Substitutions in a nanobody designed against thioredoxin

Target, a thioredoxin from Gammaproteobacteria: MRRITTHDELEAEAQRHAYLLLKISASWCNPCQIYSPIIESVSKTRSDISVAEVDVDDMPAIRETFHVRSVPTLIMFKNGSAVDSLIGSQAVENVHAWIDHTIQA

Starting nanobody (VHH): EVQLVESGGGLVQAGGSLRLSCAASGFTVSEYMMGWYRQAPGKQRVVVASIWRLGRTNYANSVKGRFTISRDNAKNTVYLQMNSLKPEDTAVYYCARKDLIPTGEGNSWGQGTQVTVSS

Backbone model:
Amino acid sequence: MRRITTHDELEAEAQRHAYLLLKISASWCNPCQIYSPIIESVSKTRSDISVAEVDVDDMPAIRETFHVRSVPTLIMFKNGSAVDSLIGSQAVENVHAWIDHTIQA
Amino acid sequence: EVQLVESGGGLVQAGGSLRLSCAASGFTVSEYMMGWYRQAPGKQRVVVASIWRLGRTNYANSVKGRFTISRDNAKNTVYLQMNSLKPEDTAVYYCARKDLIPTGEGNSWGQGTQVTVSS
Repeated sequence: MRRITTHDELEAEAQRHAYLLLKISASWCNPCQIYSPIIESVSKTRSDISVAEVDVDDMPAIRETFHVRSVPTLIMFKNGSAVDSLIGSQAVENVHAWIDHTIQA
Repeated sequence: EVQLVESGGGLVQAGGSLRLSCAASGFTVSEYMMGWYRQAPGKQRVVVASIWRLGRTNYANSVKGRFTISRDNAKNTVYLQMNSLKPEDTAVYYCARKDLIPTGEGNSWGQGTQVTVSS
């Protein structure tokens, strides 16, 4: 899972793929660390999405723009436009179902 | 060319209501996350309400329960219903198409519409 630290990296990743799953996390967030293996599994299982992670403290504007009030939070982007968010740690099955829903929309 | 045109602002007494409209052209509003921002004199432009592509909405705490964002996809238009208006809601209100880059790059903005709430 790619960690993104700059807006230029984020823009490049979003332009490279039609679908981007972005994990919003923080270094002080233990649930985010526990969630990482689940999201890594999603990344390895799916070829239809790109998966990346940002630290909310590296890119604080994301918090306000997308109303991120807690971490971890997933945001799905389609062609650079936010489709939906999934708040909190979720079972891998729920993550896959949510991704399918955002793509089918 | 992407274009956003806000309308519906004006002068209103505290406790009153206004409905802002944002007519979009050059893109389909239902394919993007859309938002309303406001900028009070001497302050930064801040998000007030957003509607996600799938229809979920978010609000700033200061307006939650009083403001409602909605869209009419047939008219390619986004609305902000503002109820129970307070003097602190006085600002220029802007409609925006929200893109992945949150620093304002990739956002498309309208010209803004002034809302003035008198006591």

The site spans helices, strands and loops. The nanobody's CDR1 meets target Ser81, Ala82 and Phe66, and CDR2 covers target His67 and the strand around Asp84. CDR3 reaches the target helices bearing Leu10 and Thr65. Numbering is sequential along each chain and follows no antibody scheme.

All structures and binding outcomes here are computed, not measured. Each candidate is compared with the parent sequence, the best design up to that point. Substitutions always refer to the nanobody.

1. With Ser50Thr and Pro102Thr, predicted binding comes out weaker than for the parent sequence. In the parent, Ser50 hydrogen-bonds to target His67, and Pro102 rests against target Ile62 and Thr65. The candidate cannot be placed reliably, so the effect of each threonine is unknown.

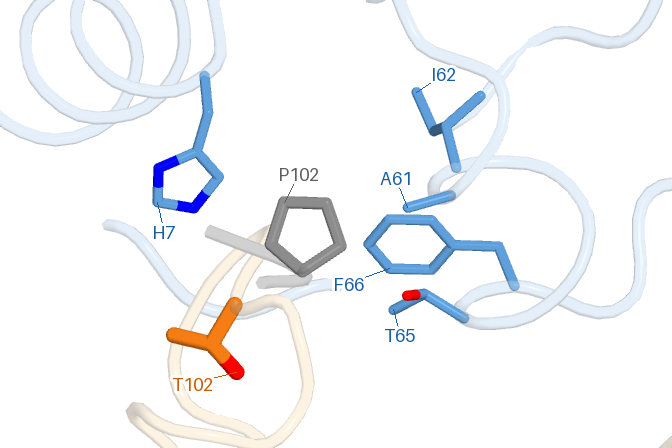
Pro102Thr, with the old side chain gray, the new one orange, and target residues including Ile62 and Thr65 blue. Dashes in these pictures mark polar contacts in a single prediction; the description keeps to bonds found in a majority of the models.

2. Against the target, the Arg56Asp, Leu100His form is predicted to perform far worse than the parent sequence. Arg56 forms a salt bridge with target Asp84, which an aspartate would probably repel. Leu100 sits among target Leu10, Ala14 and Phe77, a nonpolar setting likely to disfavor histidine. No dependable structure is available to test either inference.

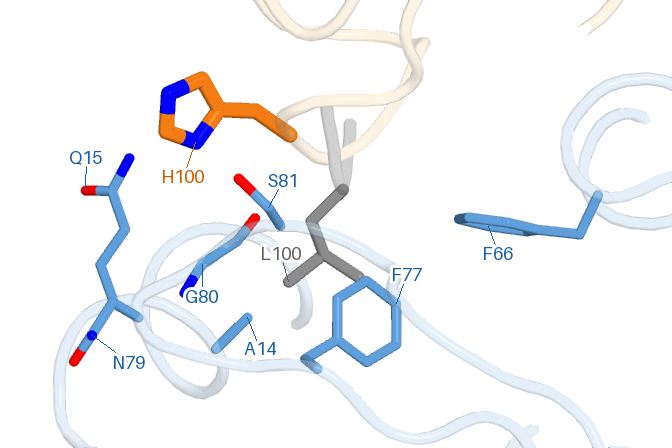
Leu100His with target Ala14, Phe66, Phe77 and Gly80.

3. As a variant of the parent sequence, Glu31Asp with Leu54Asp and Leu100Lys is a far weaker predicted binder. Glu31 only grazes target Ser81, but Leu54 lies against target Val83 and Asp84. The new geometry is uncertain, though replacing both leucines with charged residues plausibly sacrifices hydrophobic contact.

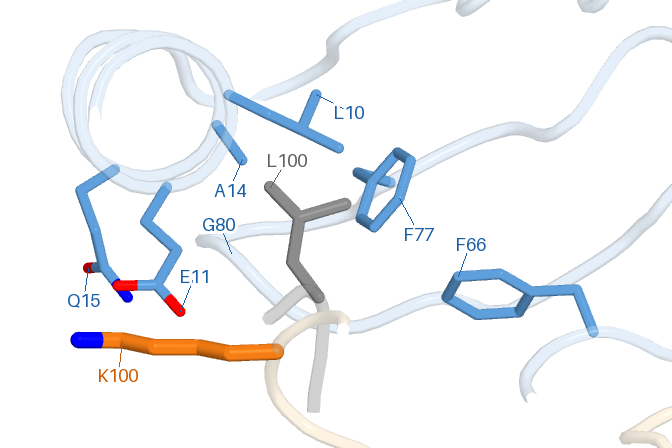
Leu100Lys with target Leu10, Glu11, Ala14 and Phe77.

4. Together, Met33Leu, Pro102Phe and Glu105Gly push modelled binding sharply downward. The parent's Met33 contacts target Phe66 and Ala82, and its Glu105 lies near the like charge of target Glu11. Branching at 33 or bulk at 102 may outweigh any relief of repulsion, but the model settles on no clear arrangement.

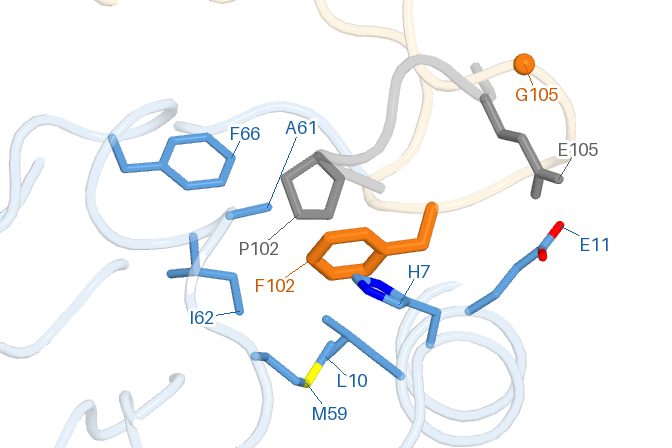
Pro102Phe and Glu105Gly, overlaid on the parent's pose, with target His7, Glu11 and Ile62.

5. The net prediction for Met33Ile and Tyr59Asn is much poorer binding. Tyr59 bonds to target Arg69 through its backbone, which asparagine could also supply. Suspicion therefore leans toward the loss of the flexible methionine beside target Phe66, although the candidate's placement is unresolved.

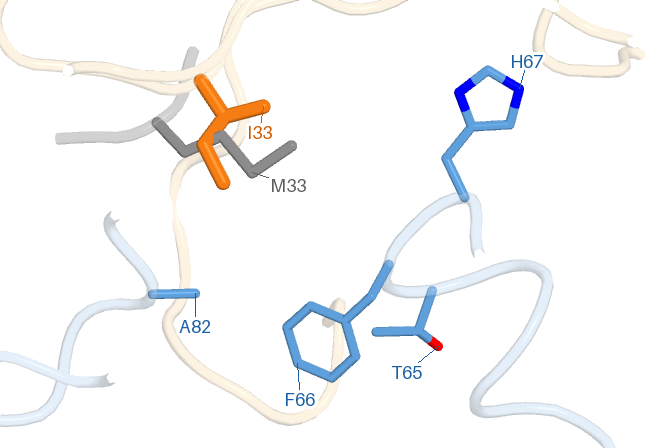
Met33Ile with target Phe66, His67 and Ala82.

6. With Asn58Asp, computed binding comes out stronger, and this candidate becomes the parent sequence. Both versions of this CDR2 residue lie against target His67. Aspartate adds negative charge with little change in shape, which may suit a histidine able to carry positive charge. Elsewhere, nanobody Arg56 gains a hydrogen bond to the backbone of target Ser85, while Pro102 and Thr103 leave target Thr65 and His7, respectively.

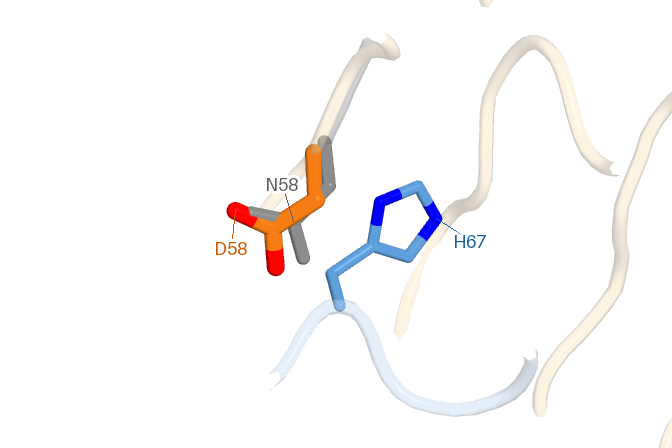
Asn58Asp with target His67.

7. The Trp52Glu, Leu100Met form is expected to perform far worse than the parent sequence. Trp52 spreads its ring across target Phe66, Ile75, Ala82, Asp84 and Ser85. Glutamate would cover less of that surface and bring a like charge toward target Asp84. With no reliable structure, its effect cannot be separated from the methionine's.

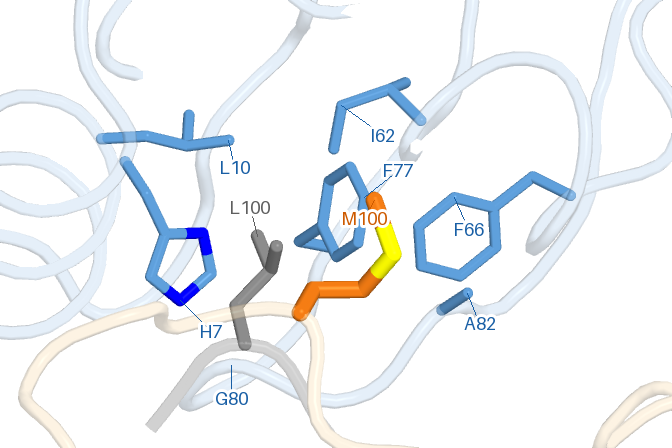
Leu100Met, overlaid on the parent's pose, with target Leu10, Phe66 and Phe77.

8. The variant carrying Arg53Gln, Leu54Pro and Leu100Tyr is a much weaker binder in the model. Glutamine removes a positive charge near target Lys78, but proline may distort CDR2 beside target Val83, and tyrosine may crowd target Leu10 and Phe77. These remain conjectures, since the complex is poorly defined.

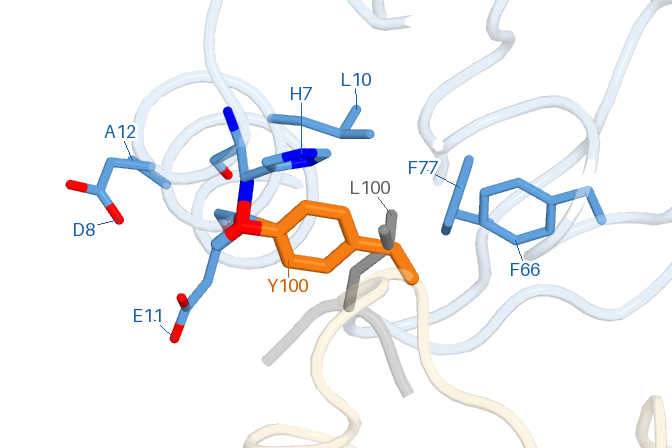
Leu100Tyr with target Leu10, Glu11, Phe66 and Phe77.

9. Together, Pro102Gly, Glu105Gly and Asn107Val push predicted binding upward, and all are carried forward. The contact of position 102 with target Glu11 becomes marginal, Gly105 just brushes target His7, and position 107 still has no lasting partner. Nanobody Val47 gains a backbone hydrogen bond to target Glu64, and Leu100 gains contact with target Ala14. A more flexible CDR3 may seat better, but no single substitution can be credited.

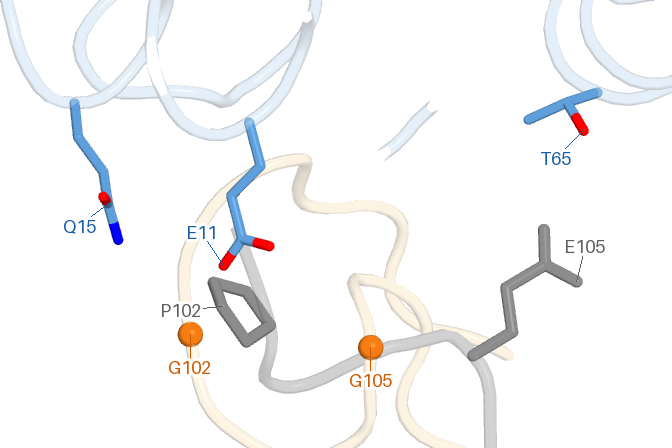
Pro102Gly and Glu105Gly with target Glu11, Gln15 and Thr65.

10. The computed result for Arg56Asn and Ile101Tyr is much poorer binding. Asn56 loses the arginine's salt bridge to target Asp84 and its hydrogen bond to target Ser85, and Tyr59 no longer bonds to target Arg69. Tyr101 keeps the isoleucine's partners and adds target Glu11, so position 56 seems the likelier cause.

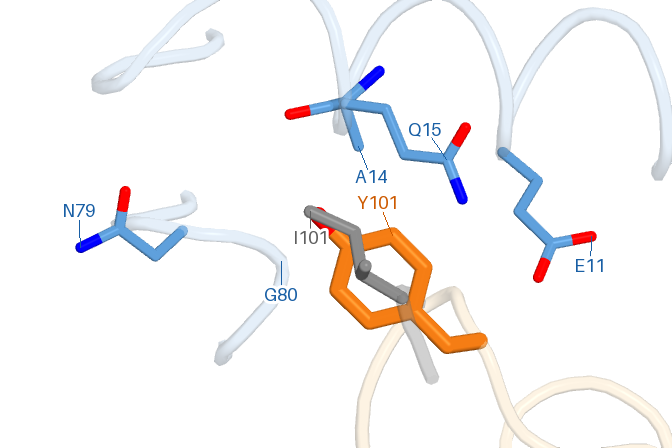
Ile101Tyr with target Glu11, Ala14, Gln15, Asn79 and Gly80.

11. With Met33Leu, Asp58Asn and Val107Thr, modelled binding comes out far weaker than for the parent sequence. Leu33 still meets target Phe66 and Ala82, and position 107 remains unengaged. Asn58, however, scarcely reaches target His67, and Lys98 loses its hydrogen bond to the backbone of target Thr65. The reversal at 58 probably contributes, given candidate 6.

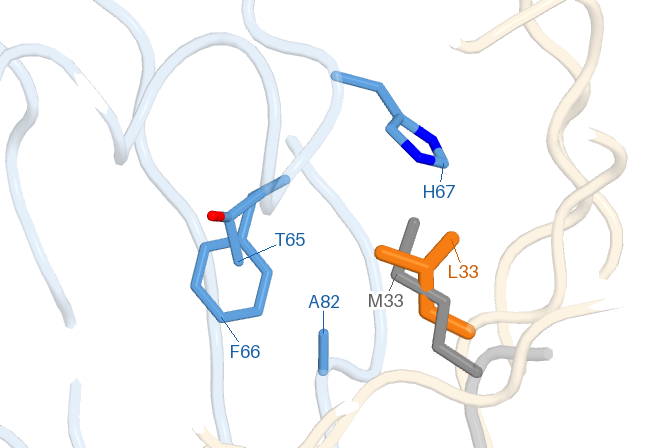
Met33Leu with target Phe66, His67 and Ala82.

12. Against the target, the Ser50Asn, Ile101Thr form is predicted to perform far worse than the parent sequence. Asn50 retains a hydrogen bond to target His67 but loses the close packing, and the smaller Thr101 largely withdraws from target Ala14, Gln15, Asn79 and Gly80. Nanobody Val47 and Trp52 also part from target Glu64 and Phe66, respectively. New hydrogen bonds to target Arg69 and Thr65 apparently do not compensate.

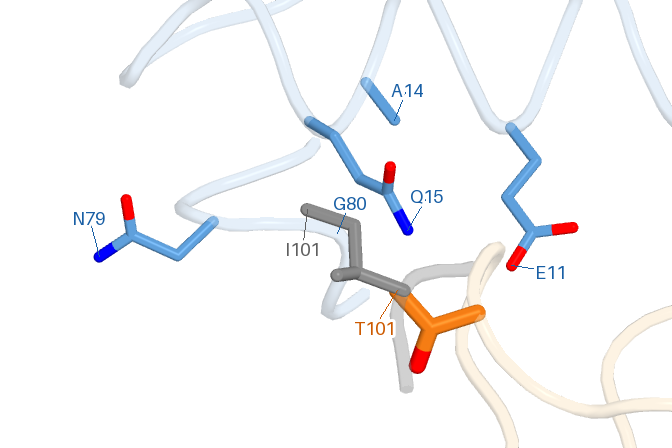
Ile101Thr with target Glu11, Ala14 and Gln15.

13. As a variant of the parent sequence, Asp99Gly with Ile101Leu is a weaker predicted binder. Position 99 is peripheral in both forms, but Leu101 moves from the patch around target Ala14 to target His7, Leu10, Ala61 and Ile62. Glu31 loses its backbone bond to target Ser81, and Leu100 its packing against target Gly80, suggesting a costly rearrangement.

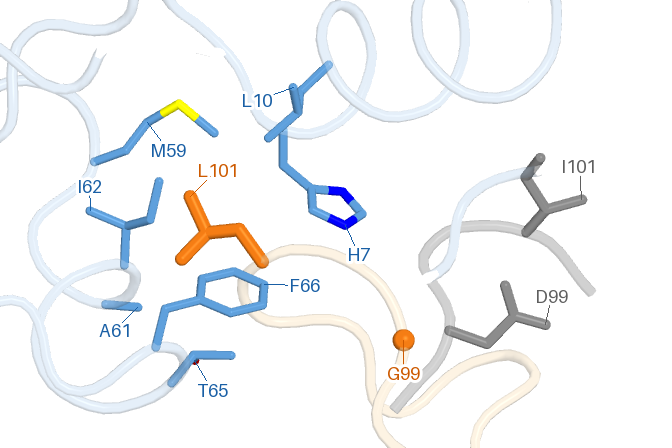
Ile101Leu and Asp99Gly, with the parent overlaid on the new pose, and target His7, Leu10, Ala61 and Ile62.

14. In combination, Tyr32His, Leu100Met and Ile101Pro push computed binding downward. His32 exchanges packing for a hydrogen bond to target Ser81. Met100 stays near target Leu10 and Phe77 but lacks the backbone bond to target Gly80, while Pro101 turns toward target Ala61 and Phe66. Proline may be redirecting the loop, and Val47 also loses target Glu64.

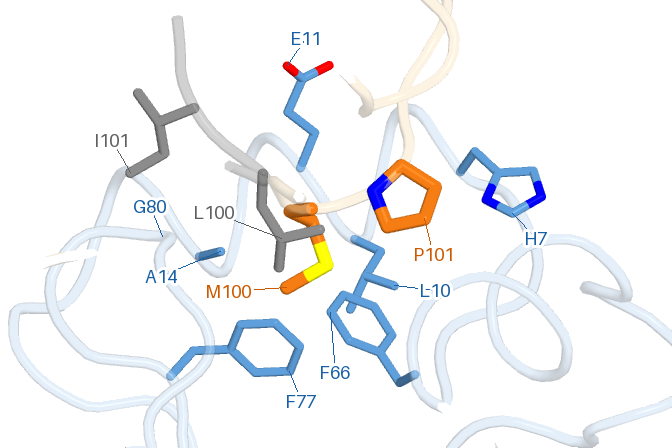
Leu100Met and Ile101Pro with target Leu10, Ala14, Phe66 and Phe77.

15. The prediction for Ser50Arg is much poorer binding. Serine fits closely against target His67 and hydrogen-bonds to it. The arginine form yields no trustworthy complex, but a long, positively charged side chain probably cannot be accommodated there.

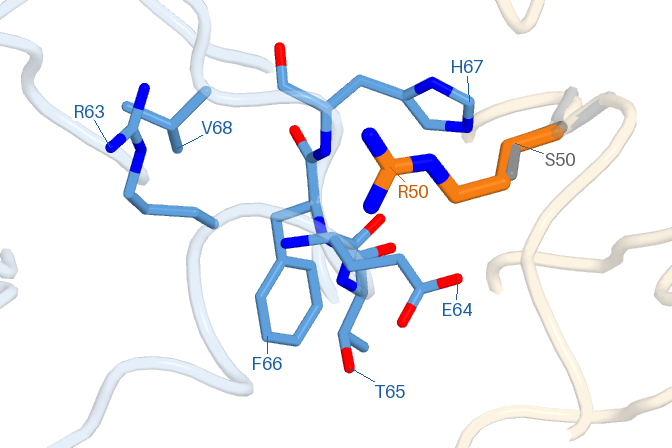
Ser50Arg, overlaid on the parent's pose, with target Glu64, Phe66 and His67.

16. With Ser50Asp, Trp52Tyr and Leu54His, predicted binding comes out far weaker than for the parent sequence. Asp50 and Asp58 both lose target His67, so negative charge near that histidine seems insufficient in itself. Tyr52 hydrogen-bonds to target Ser85 but gives up target Phe66, Ile75 and Ala82. His54 shifts from the strand to target His101 and Thr102, leaving much of CDR2's nonpolar contact undone.

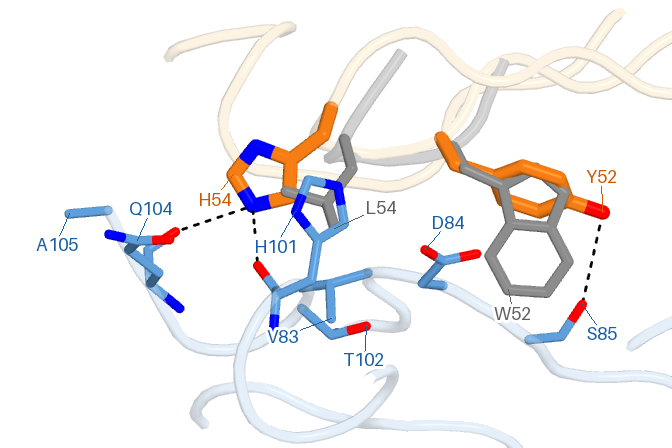
Trp52Tyr and Leu54His, with the parent overlaid on the new pose, and target Asp84, Ser85 and His101.

17. Together, Tyr59Asp and Gly106Leu push modelled binding upward, and both are kept. Where Gly106 has no steady partner, leucine nestles against target His7, Ala61, Ile62 and Thr65, and neighboring Gly105 gains a backbone hydrogen bond to target His7. Asp59 gives up the backbone bond to target Arg69 and only skims target His67. The added packing is the likelier source of the gain, though neither substitution is tested alone.

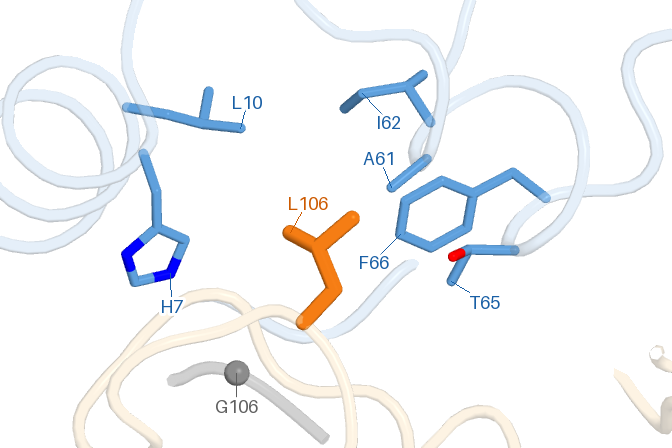
Gly106Leu, with the parent overlaid on the new pose, and target His7, Ala61, Ile62 and Thr65.

Candidate 17 is the best design overall: EVQLVESGGGLVQAGGSLRLSCAASGFTVSEYMMGWYRQAPGKQRVVVASIWRLGRTDDANSVKGRFTISRDNAKNTVYLQMNSLKPEDTAVYYCARKDLIGTGGLVSWGQGTQVTVSS

It carries Asn58Asp, Tyr59Asp, Pro102Gly, Glu105Gly, Gly106Leu and Asn107Val. Its interface is modelled with confidence, and its predicted binding is far stronger than that of the starting nanobody.

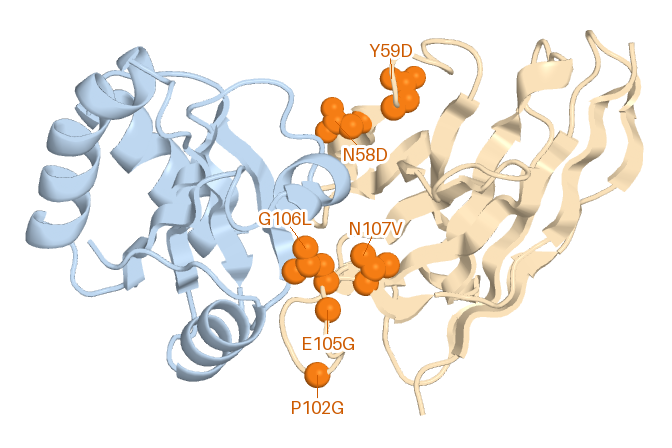
The final complex, with the target pale blue, the nanobody pale orange, and side chains that differ from the start as orange spheres.

The predictions favor a binder that covers this target's nonpolar patches with closely fitting side chains. These are Met33 and Trp52 around target Phe66 and Ala82, Leu54 at target Val83, Leu100 and Ile101 around target Ala14, and Leu106 at target Ile62. Among polar positions, they favor a small hydrogen-bonding serine at 50 and an aspartate at 58 beside target His67, with arginine at 56 opposite target Asp84. Glycines at 102 and 105 accompany the better-ranked CDR3 loops.

They disfavor arginine at 50, charged replacements for the hydrophobic residues, loss of the salt bridge, and changes that draw CDR3 away from target Gly80. Only Asn58Asp and Ser50Arg are assessed singly, so the other preferences are inferred from combined substitutions and their contacts.